The target was a DUF1918 domain-containing protein from Arthrobacter.

Target sequence: MSRSPSHYRVRVRNLNDLRRGDQVEAMIRSVVHHRGKVLDLAPGLGAVWIRTDAGRRALIHTDEYRLWQVLPAEAG

Starting antibody Fv, with heavy (H:) and light (L:) chains each numbered sequentially: VH: EVQLVESGGGLVQPGGSLRLSCAASGYTENFRNMNWVRQAPGKGLEWVGMIYPRRLTPRYNQKFKDRFTISVDKSKNTLYLQMNSLRAEDTAVYYCARFGIPQPGGMRIYWGQGTLVTVSS VL: DIQMTQSPSSLSASVGDRVTITCRASKTIGTNLAWYQQKPGKAPKLLIYSASDLQSGVPSRFSGSGSGTDFTLTISSLQPEDFATYYCQQYHSPPHTFGQGTKVEIK

Predicted structure:
């Protein structure tokens, strides 16, 4: 018996679509290297600052990472 | 110490073409947000465009999109601006600039000294 | 495109004066704004980044404030070496437009 996923990912292609507080994951070749909530954005520089799940501030640059927004699946 | 040196400027007739180069010295790796900015004599700064060097994703001021092309040769650590169909209004000093990302302790920004392009009969 | 409008276009002031330059963006840019100083014949020099953060090596008489669309550069006590033209630039969204500049002249 399989269970429904609790979350899903949406590729962030335009950083202007993100807002402070959005949950994101930064990946290289499908491996998550960073996970956290958006603190601030400089879309024109390709930069996103996040608070990681461990509470640290990290800089994500889209020239190095692919960025995904993590959204809750609807509770069934 | 990082230095950016522009070259390739000069006198050109209207309708002509030039390729500007911006060579980095003292640099090893990780150029980010490489830019061209120009300034006509007695006028303000005008952003021409940029490129992300790893993914080679250019962005242009729409004013120049059909005539100017930005590229990078990573093996030579050199940024290029190809300018075609030049007009008198393109007369300016052209700067290259490497923009870092804001971080604790500052935002590293490096500018070249500029190269003059004069478009005149 | 995001237009950046500086005010004033020029000003004259005396050594020791407080100088205020404003920059208005046509769309919200958060705090993605830089201030530059440029002297004749030289490349621009970064003064302020992220709207209010002082760049290393820049004298503390320079300060920046604002977020969203309205931004201010302040020189608290003008010095002779501050004679220059000042530009704001937004880096929120390409094209990374500059303001038209503010020429500060020392009386």

All structures and binding effects described here came from computation rather than measurement.

The first design combined H:R32->K, L:Y91->K and L:S93->T, and its predicted binding strength seemed lower than that of the starting antibody. H:R32 in CDR-H1 had rested against the target's H61 (target residues carry no prefix). In CDR-L3, L:Y91 had covered A42 and L45, while L:S93 only grazed N16 and G44. The variant could not be placed reliably. A charged lysine was plausibly a poor partner for two nonpolar side chains, but its effect was not isolated, and the starting antibody remained the working design.

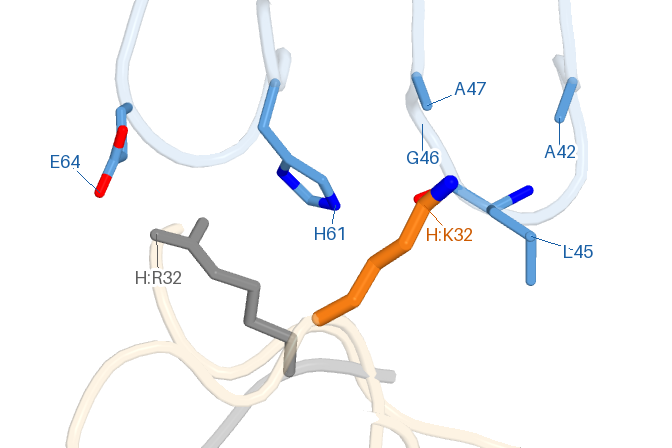
H:R32->K, overlaid on the earlier pose near H61 and E64, with the old side chain gray, the new one orange and target residues blue. Only one of the repeated predictions is pictured each time, with dashes for its possible hydrogen bonds; only those that persist from model to model count as bonds in the text.

Under L:T31->N, binding was predicted to be preserved. The threonine in CDR-L1 had brushed D40, and asparagine came loosely within reach of R20 and L41 as well. Exchanging small polar residues at the rim apparently mattered little, and the mutation was not kept.

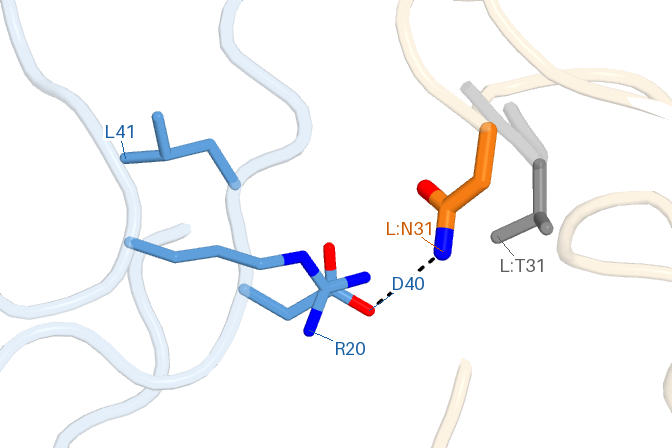
L:T31->N beside R20, D40 and L41.

Modelling L:Y91->W alone suggested poorer binding, with no dependable pose. Tryptophan preserved the aromatic character of the tyrosine that had lain against A42 and L45, so aromaticity was evidently not enough. The site probably required a particular size and shape.

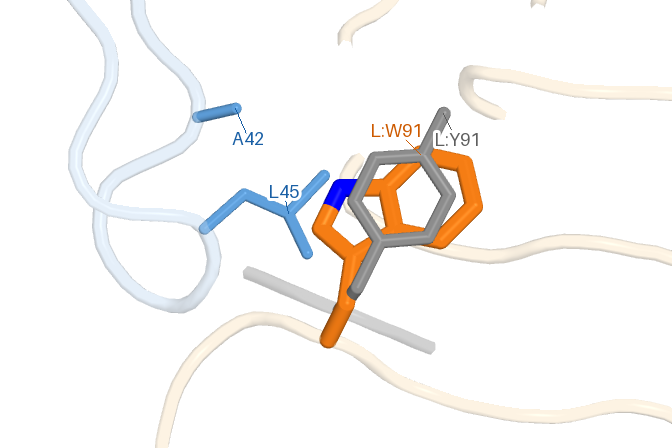
L:Y91->W beside A42 and L45.

With L:P94->R, recognition of the target was expected to improve greatly. Proline in CDR-L3 had simply leaned on G44. Arginine kept that contact and added a hydrogen bond to the glycine's backbone. Glycine leaves its main chain accessible, and arginine offers donors that proline lacks, which may explain the gain. Elsewhere H:R32 reached E64 and the L:H92 backbone bonded to N16, while H:N33 and H:P102 lost nonpolar contacts with L45 and W49, respectively. This became the working design.

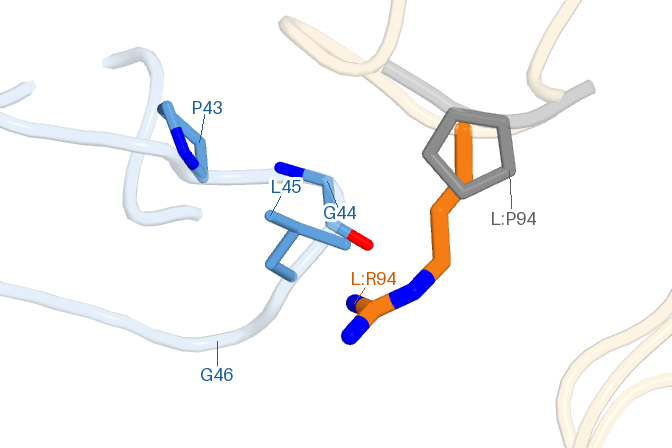
L:P94->R beside P43, G44, L45 and G46.

In a word, the prediction for H:I101->L was worse. The isoleucine in CDR-H3 had fitted against A47, W49, L59 and H61. Leucine picked up L45 but let go of W49, and H:R32 lost both a salt bridge to D63 and its contact with E64. New heavy-chain contacts with H61 and D63 did not compensate. Since the two residues are isomers, the patch seemed sensitive to where the side chain branched.

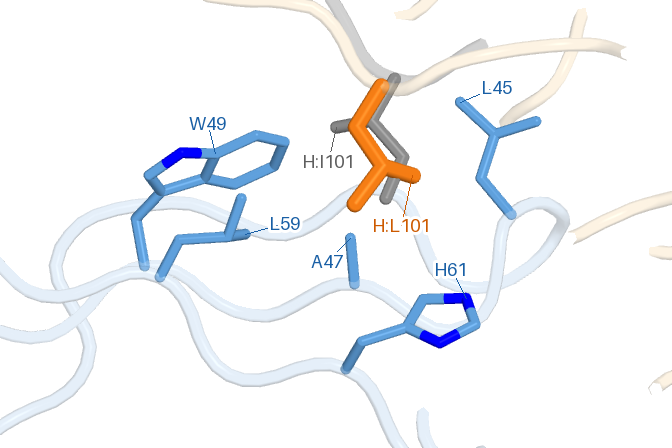
H:I101->L among L45, A47, W49, L59 and H61.

Together, L:N32->S, L:Y91->F and L:R94->K amounted to a large predicted loss for binding. No credible complex emerged. L:N32 in CDR-L1 had bonded to the L41 backbone and touched A42, L:Y91 had covered A42 and L45, and L:R94 had bonded to G44. Each substitution looked conservative, but all three trimmed side chains along the same stretch of target, and their effects could not be separated.

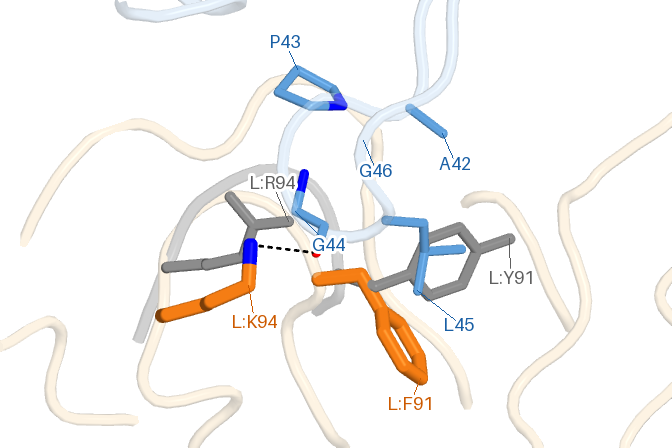
L:Y91->F and L:R94->K along the target segment from A42 to G46.

Computed binding strength for the variant carrying H:R55->N, L:H92->V and L:S93->L seemed far lower than for the working design. H:R55 in CDR-H2 had donated hydrogen bonds to the backbone of D63 and E64, and L:H92 had touched P43 while its main chain bonded to N16 and G44. The new pose was uncertain. Two branched, nonpolar residues may have disturbed this part of CDR-L3, although the heavy-chain mutation could also have contributed.

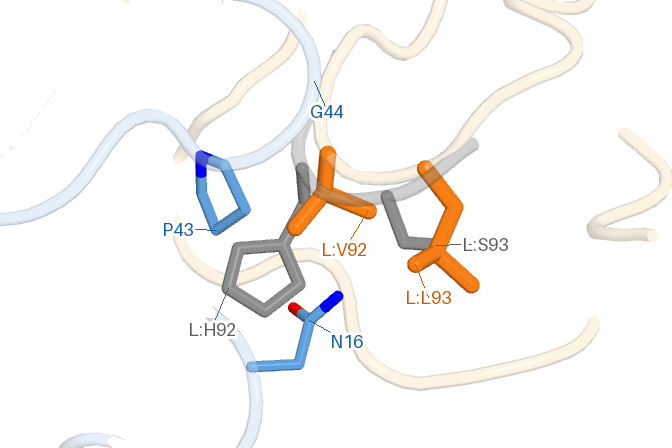
L:H92->V and L:S93->L near N16, P43 and G44.

Under H:Y52->F, H:P102->T and L:S93->N, modelled binding was impaired. Without its hydroxyl, the ring at H:52 in CDR-H2 still touched D63 and met L45, but no longer bonded to the backbone of L45 and G46. Threonine at H:102 in CDR-H3 gave up proline's contact with L45 and merely skimmed W49 and L59. L:N93 gained a hydrogen bond to N16 as L:H92 lost one. Either heavy-chain mutation could have accounted for the decline.

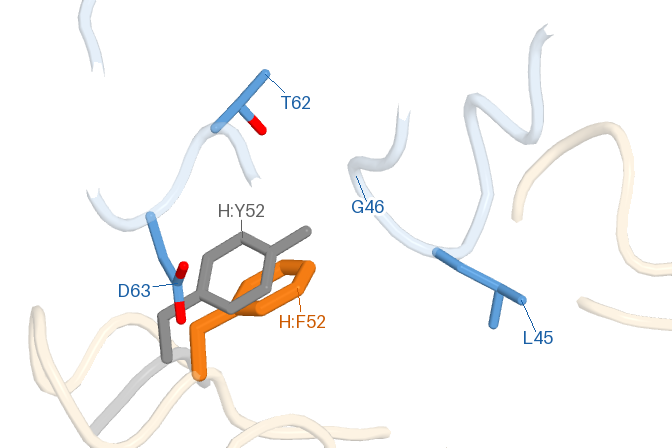
H:Y52->F near L45, G46, T62 and D63.

Modelling H:Q103->T suggested essentially unchanged binding. The glutamine in CDR-H3 had only just reached L59, and the shorter threonine made no lasting contact. Little seemed to depend on it, and the working design kept glutamine.

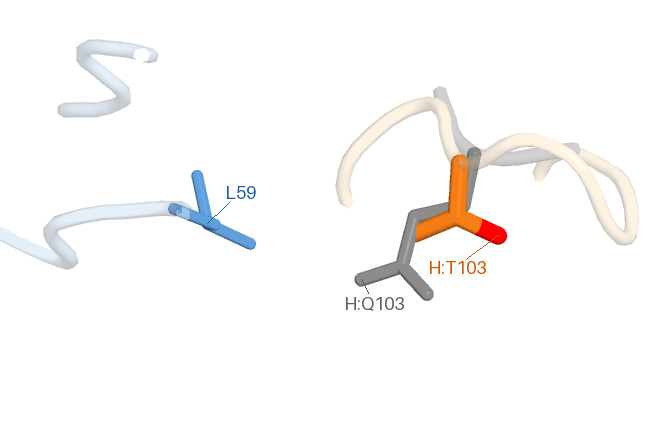
H:Q103->T near L59.

With H:Y52->N, H:R55->V and L:H92->N, recognition was expected to improve greatly. H:N52 traded tyrosine's bonds to L45 and G46 for a hydrogen bond to E64. H:V55 lay against E64, giving up arginine's backbone bonds but also removing a positive charge from beside R66. L:N92 lost the contact with P43 yet retained the main-chain bonds to N16 and G44.

Around them, H:R59 and L:R94 both formed salt bridges with D63, H:R32 paired with E64 instead of D63, and H:I101 gained L45. The smaller CDR-H2 residues may have let the arginines settle around the two acids, though no single mutation could be credited. All three were carried into the working design.

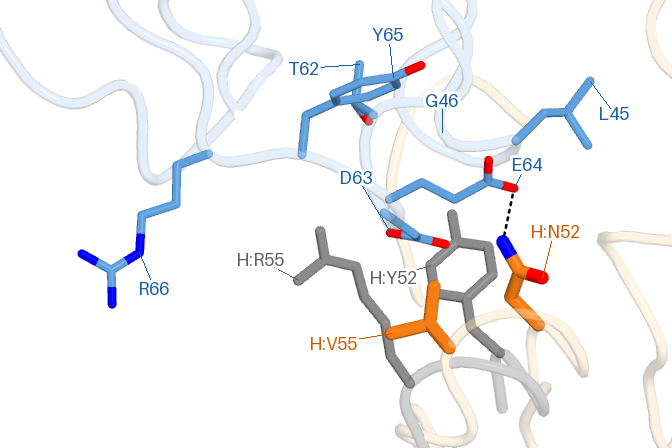
H:R55->V and H:Y52->N near L45, G46, D63, E64 and R66.

For H:R32->Y, H:R54->T and L:Y91->F, the prediction could be summed up as much worse. H:R32 had engaged H61 and formed a salt bridge with E64, H:R54 in CDR-H2 had lain alongside E64, and L:Y91 had covered A42 and L45. No trustworthy pose was found. Removing two positive charges near an acidic helix was a plausible cause, but loss of the tyrosine hydroxyl could not be excluded.

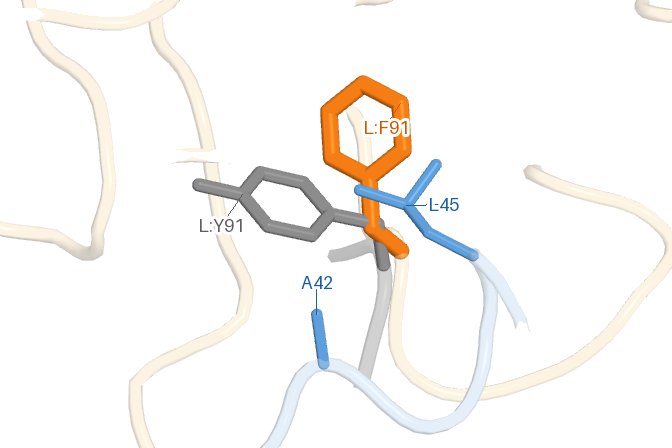
L:Y91->F beside A42 and L45.

The combination of H:R32->Y, H:I101->L and L:T31->N was a large computed loss for binding. Tyrosine still touched H61 and hydrogen-bonded to E64, but could not supply a salt bridge. Leucine again missed W49, and L:N31 only brushed R20. H:N33 also lost its bond to the L45 backbone, while H:N52 and H:V55 parted from E64. The leucine had been unfavorable on its own earlier, and the missing charge probably added to the cost.

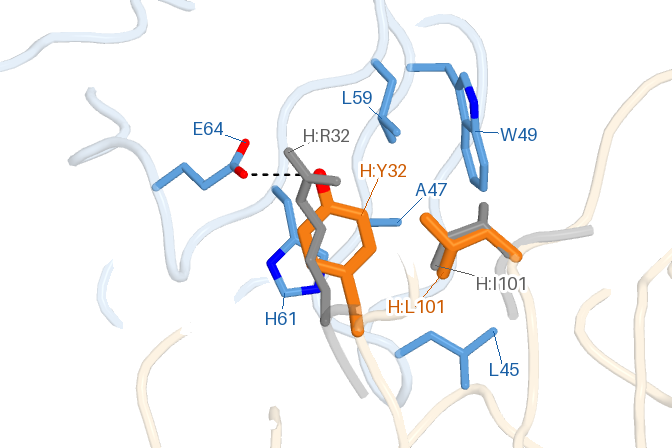
H:I101->L and H:R32->Y near L45, A47, W49, L59, H61 and E64.

When H:Q103->T was tried in the current working design, predicted binding strength seemed about level. Neither side chain held a persistent contact with the target. H:R32 lost its hydrogen bond to H61 without evident cost, suggesting that this bond was dispensable. The mutation was again left out.

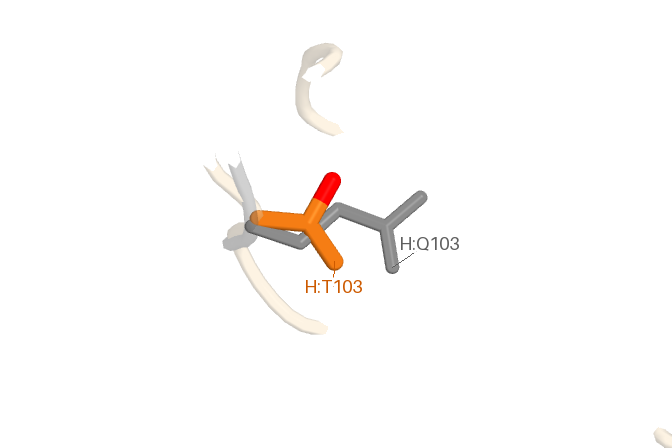
H:Q103->T, with no target residue close enough to be drawn.

Under H:G106->S, binding was predicted to be preserved. This CDR-H3 position stayed clear of the target as either residue. The loop apparently tolerated a small side chain, and H:P102 gained a contact with W49, but glycine was retained.

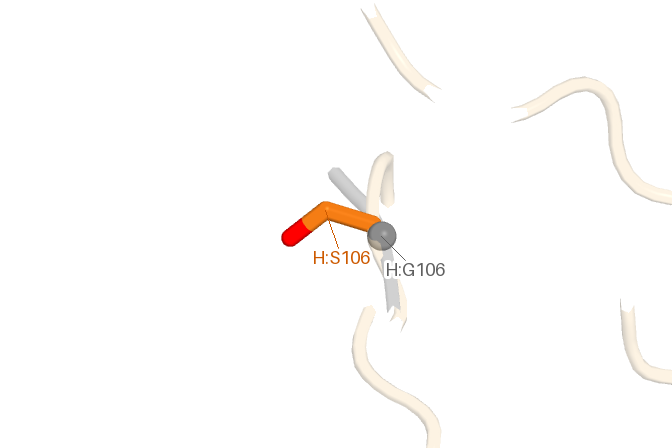
H:G106->S, with no target residue close enough to be drawn.

Modelling H:V55->R, H:P102->G and L:N92->H suggested much poorer binding and left the pose unresolved. Two of the mutations restored starting residues, replacing the valine against E64 and the asparagine next to N16 and G44. The third removed the proline ring from L45 and probably loosened CDR-H3. This design could not show what the reversions themselves cost.

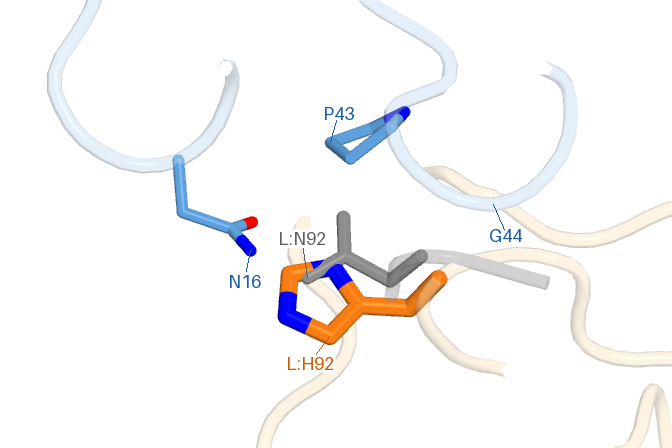
L:N92->H near N16, P43 and G44.

With H:R32->T, L:N32->T and L:S93->P, recognition was expected to deteriorate sharply. No reliable complex was obtained. Threonine lacked the reach and charge with which H:R32 had met E64, and also the amide of L:N32, which had bonded to the L41 backbone. Proline may have strained CDR-L3 next to its main-chain bonds with G44. Any of these could have contributed.

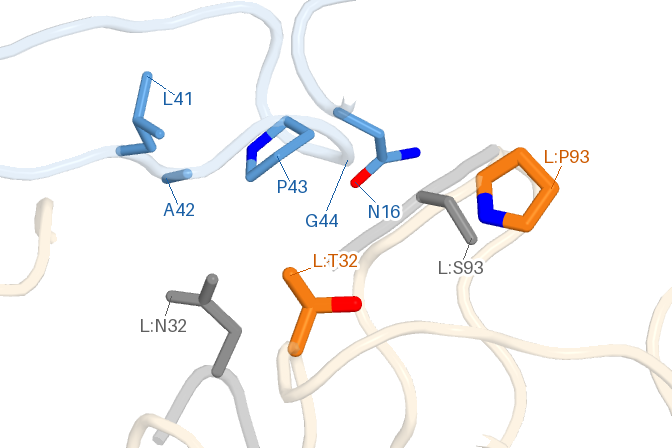
L:N32->T and L:S93->P near N16 and the segment from L41 to G44.

The one-word forecast for H:R32->K, H:R54->F and L:N92->G was worse. Lysine maintained the salt bridge to E64 and still touched H61, though without a hydrogen bond. Phenylalanine, an unlikely partner for a carboxylate, hardly reached E64. Glycine kept the main-chain bond to N16 but lost the one to G44, perhaps through added flexibility, and H:I101 slipped off L45. Preserving the charge at H:32 was not enough to offset the combined changes.

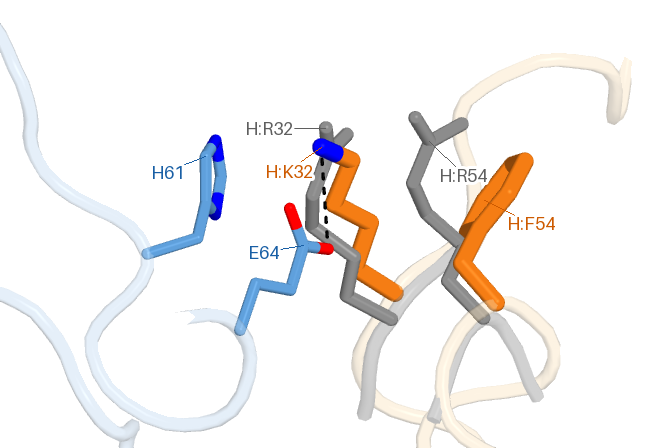
H:R32->K and H:R54->F near H61 and E64.

On its own, H:P102->G was a large predicted loss for binding. Proline had sat against L45, whereas glycine made only glancing contact with W49, and the salt bridge between L:R94 and D63 disappeared. A change reaching the other chain suggested that proline supported the binding geometry as well as supplying nonpolar surface. It stayed in the working design.

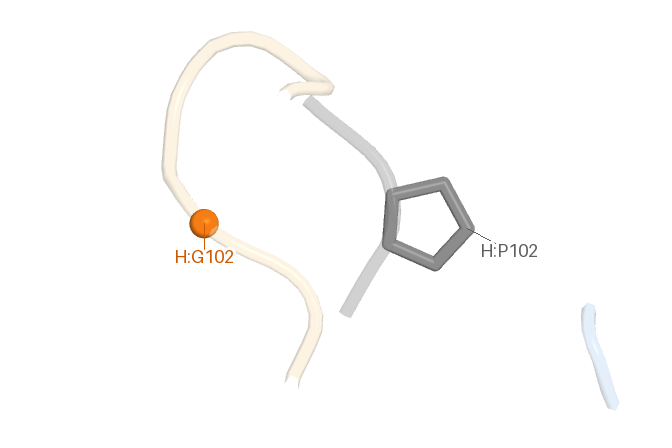
H:P102->G, with the old binder overlaid on the new pose and no target residue close enough to be drawn.

The best design overall carried L:P94->R, H:Y52->N, H:R55->V and L:H92->N. It was predicted to bind far better than the starting antibody, with a confidently modelled interface.

Final sequence: VH: EVQLVESGGGLVQPGGSLRLSCAASGYTENFRNMNWVRQAPGKGLEWVGMINPRVLTPRYNQKFKDRFTISVDKSKNTLYLQMNSLRAEDTAVYYCARFGIPQPGGMRIYWGQGTLVTVSS VL: DIQMTQSPSSLSASVGDRVTITCRASKTIGTNLAWYQQKPGKAPKLLIYSASDLQSGVPSRFSGSGSGTDFTLTISSLQPEDFATYYCQQYNSRPHTFGQGTKVEIK

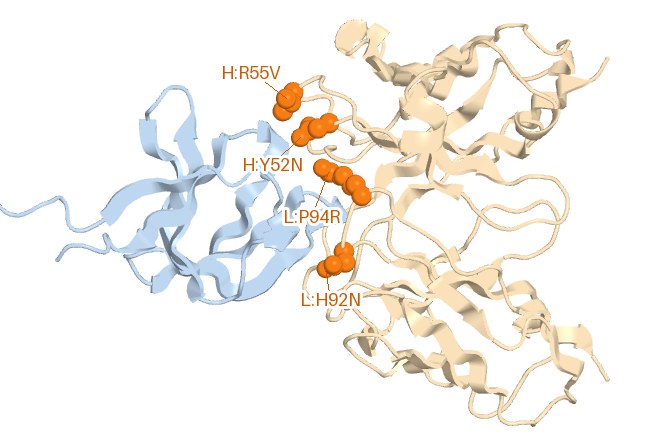
The whole final complex, with the target pale blue, the binder pale orange and side chains that differ from the start shown as orange spheres.

The predictions favored a binder that met three features of this target. The first was the accessible backbone from L41 to L45, which took hydrogen bonds from L:N32, L:R94, L:H96, H:N33 and the main chain of L:Y91 and L:N92. Arginine at L:94 was the only gain traced to a single mutation. The second was the nonpolar surface of A42, L45, A47, W49 and L59, best served among the residues tried by tyrosine at L:91, isoleucine at H:101 and proline at H:102. The third was the acidic pair D63 and E64, matched by arginines at H:32, H:59 and L:94, with H:R54 alongside and the compact H:N52 and H:V55 against E64.

The predictions argued against enlarging L:Y91 to tryptophan, shifting the branch of H:I101 or replacing H:P102 with glycine. Less directly, since the evidence came from combined mutations, they discouraged removing the positive charges at H:32 and H:54 or shortening L:N32. The peripheral positions L:31, H:103 and H:106 tolerated the small polar substitutions tried but offered no predicted gain.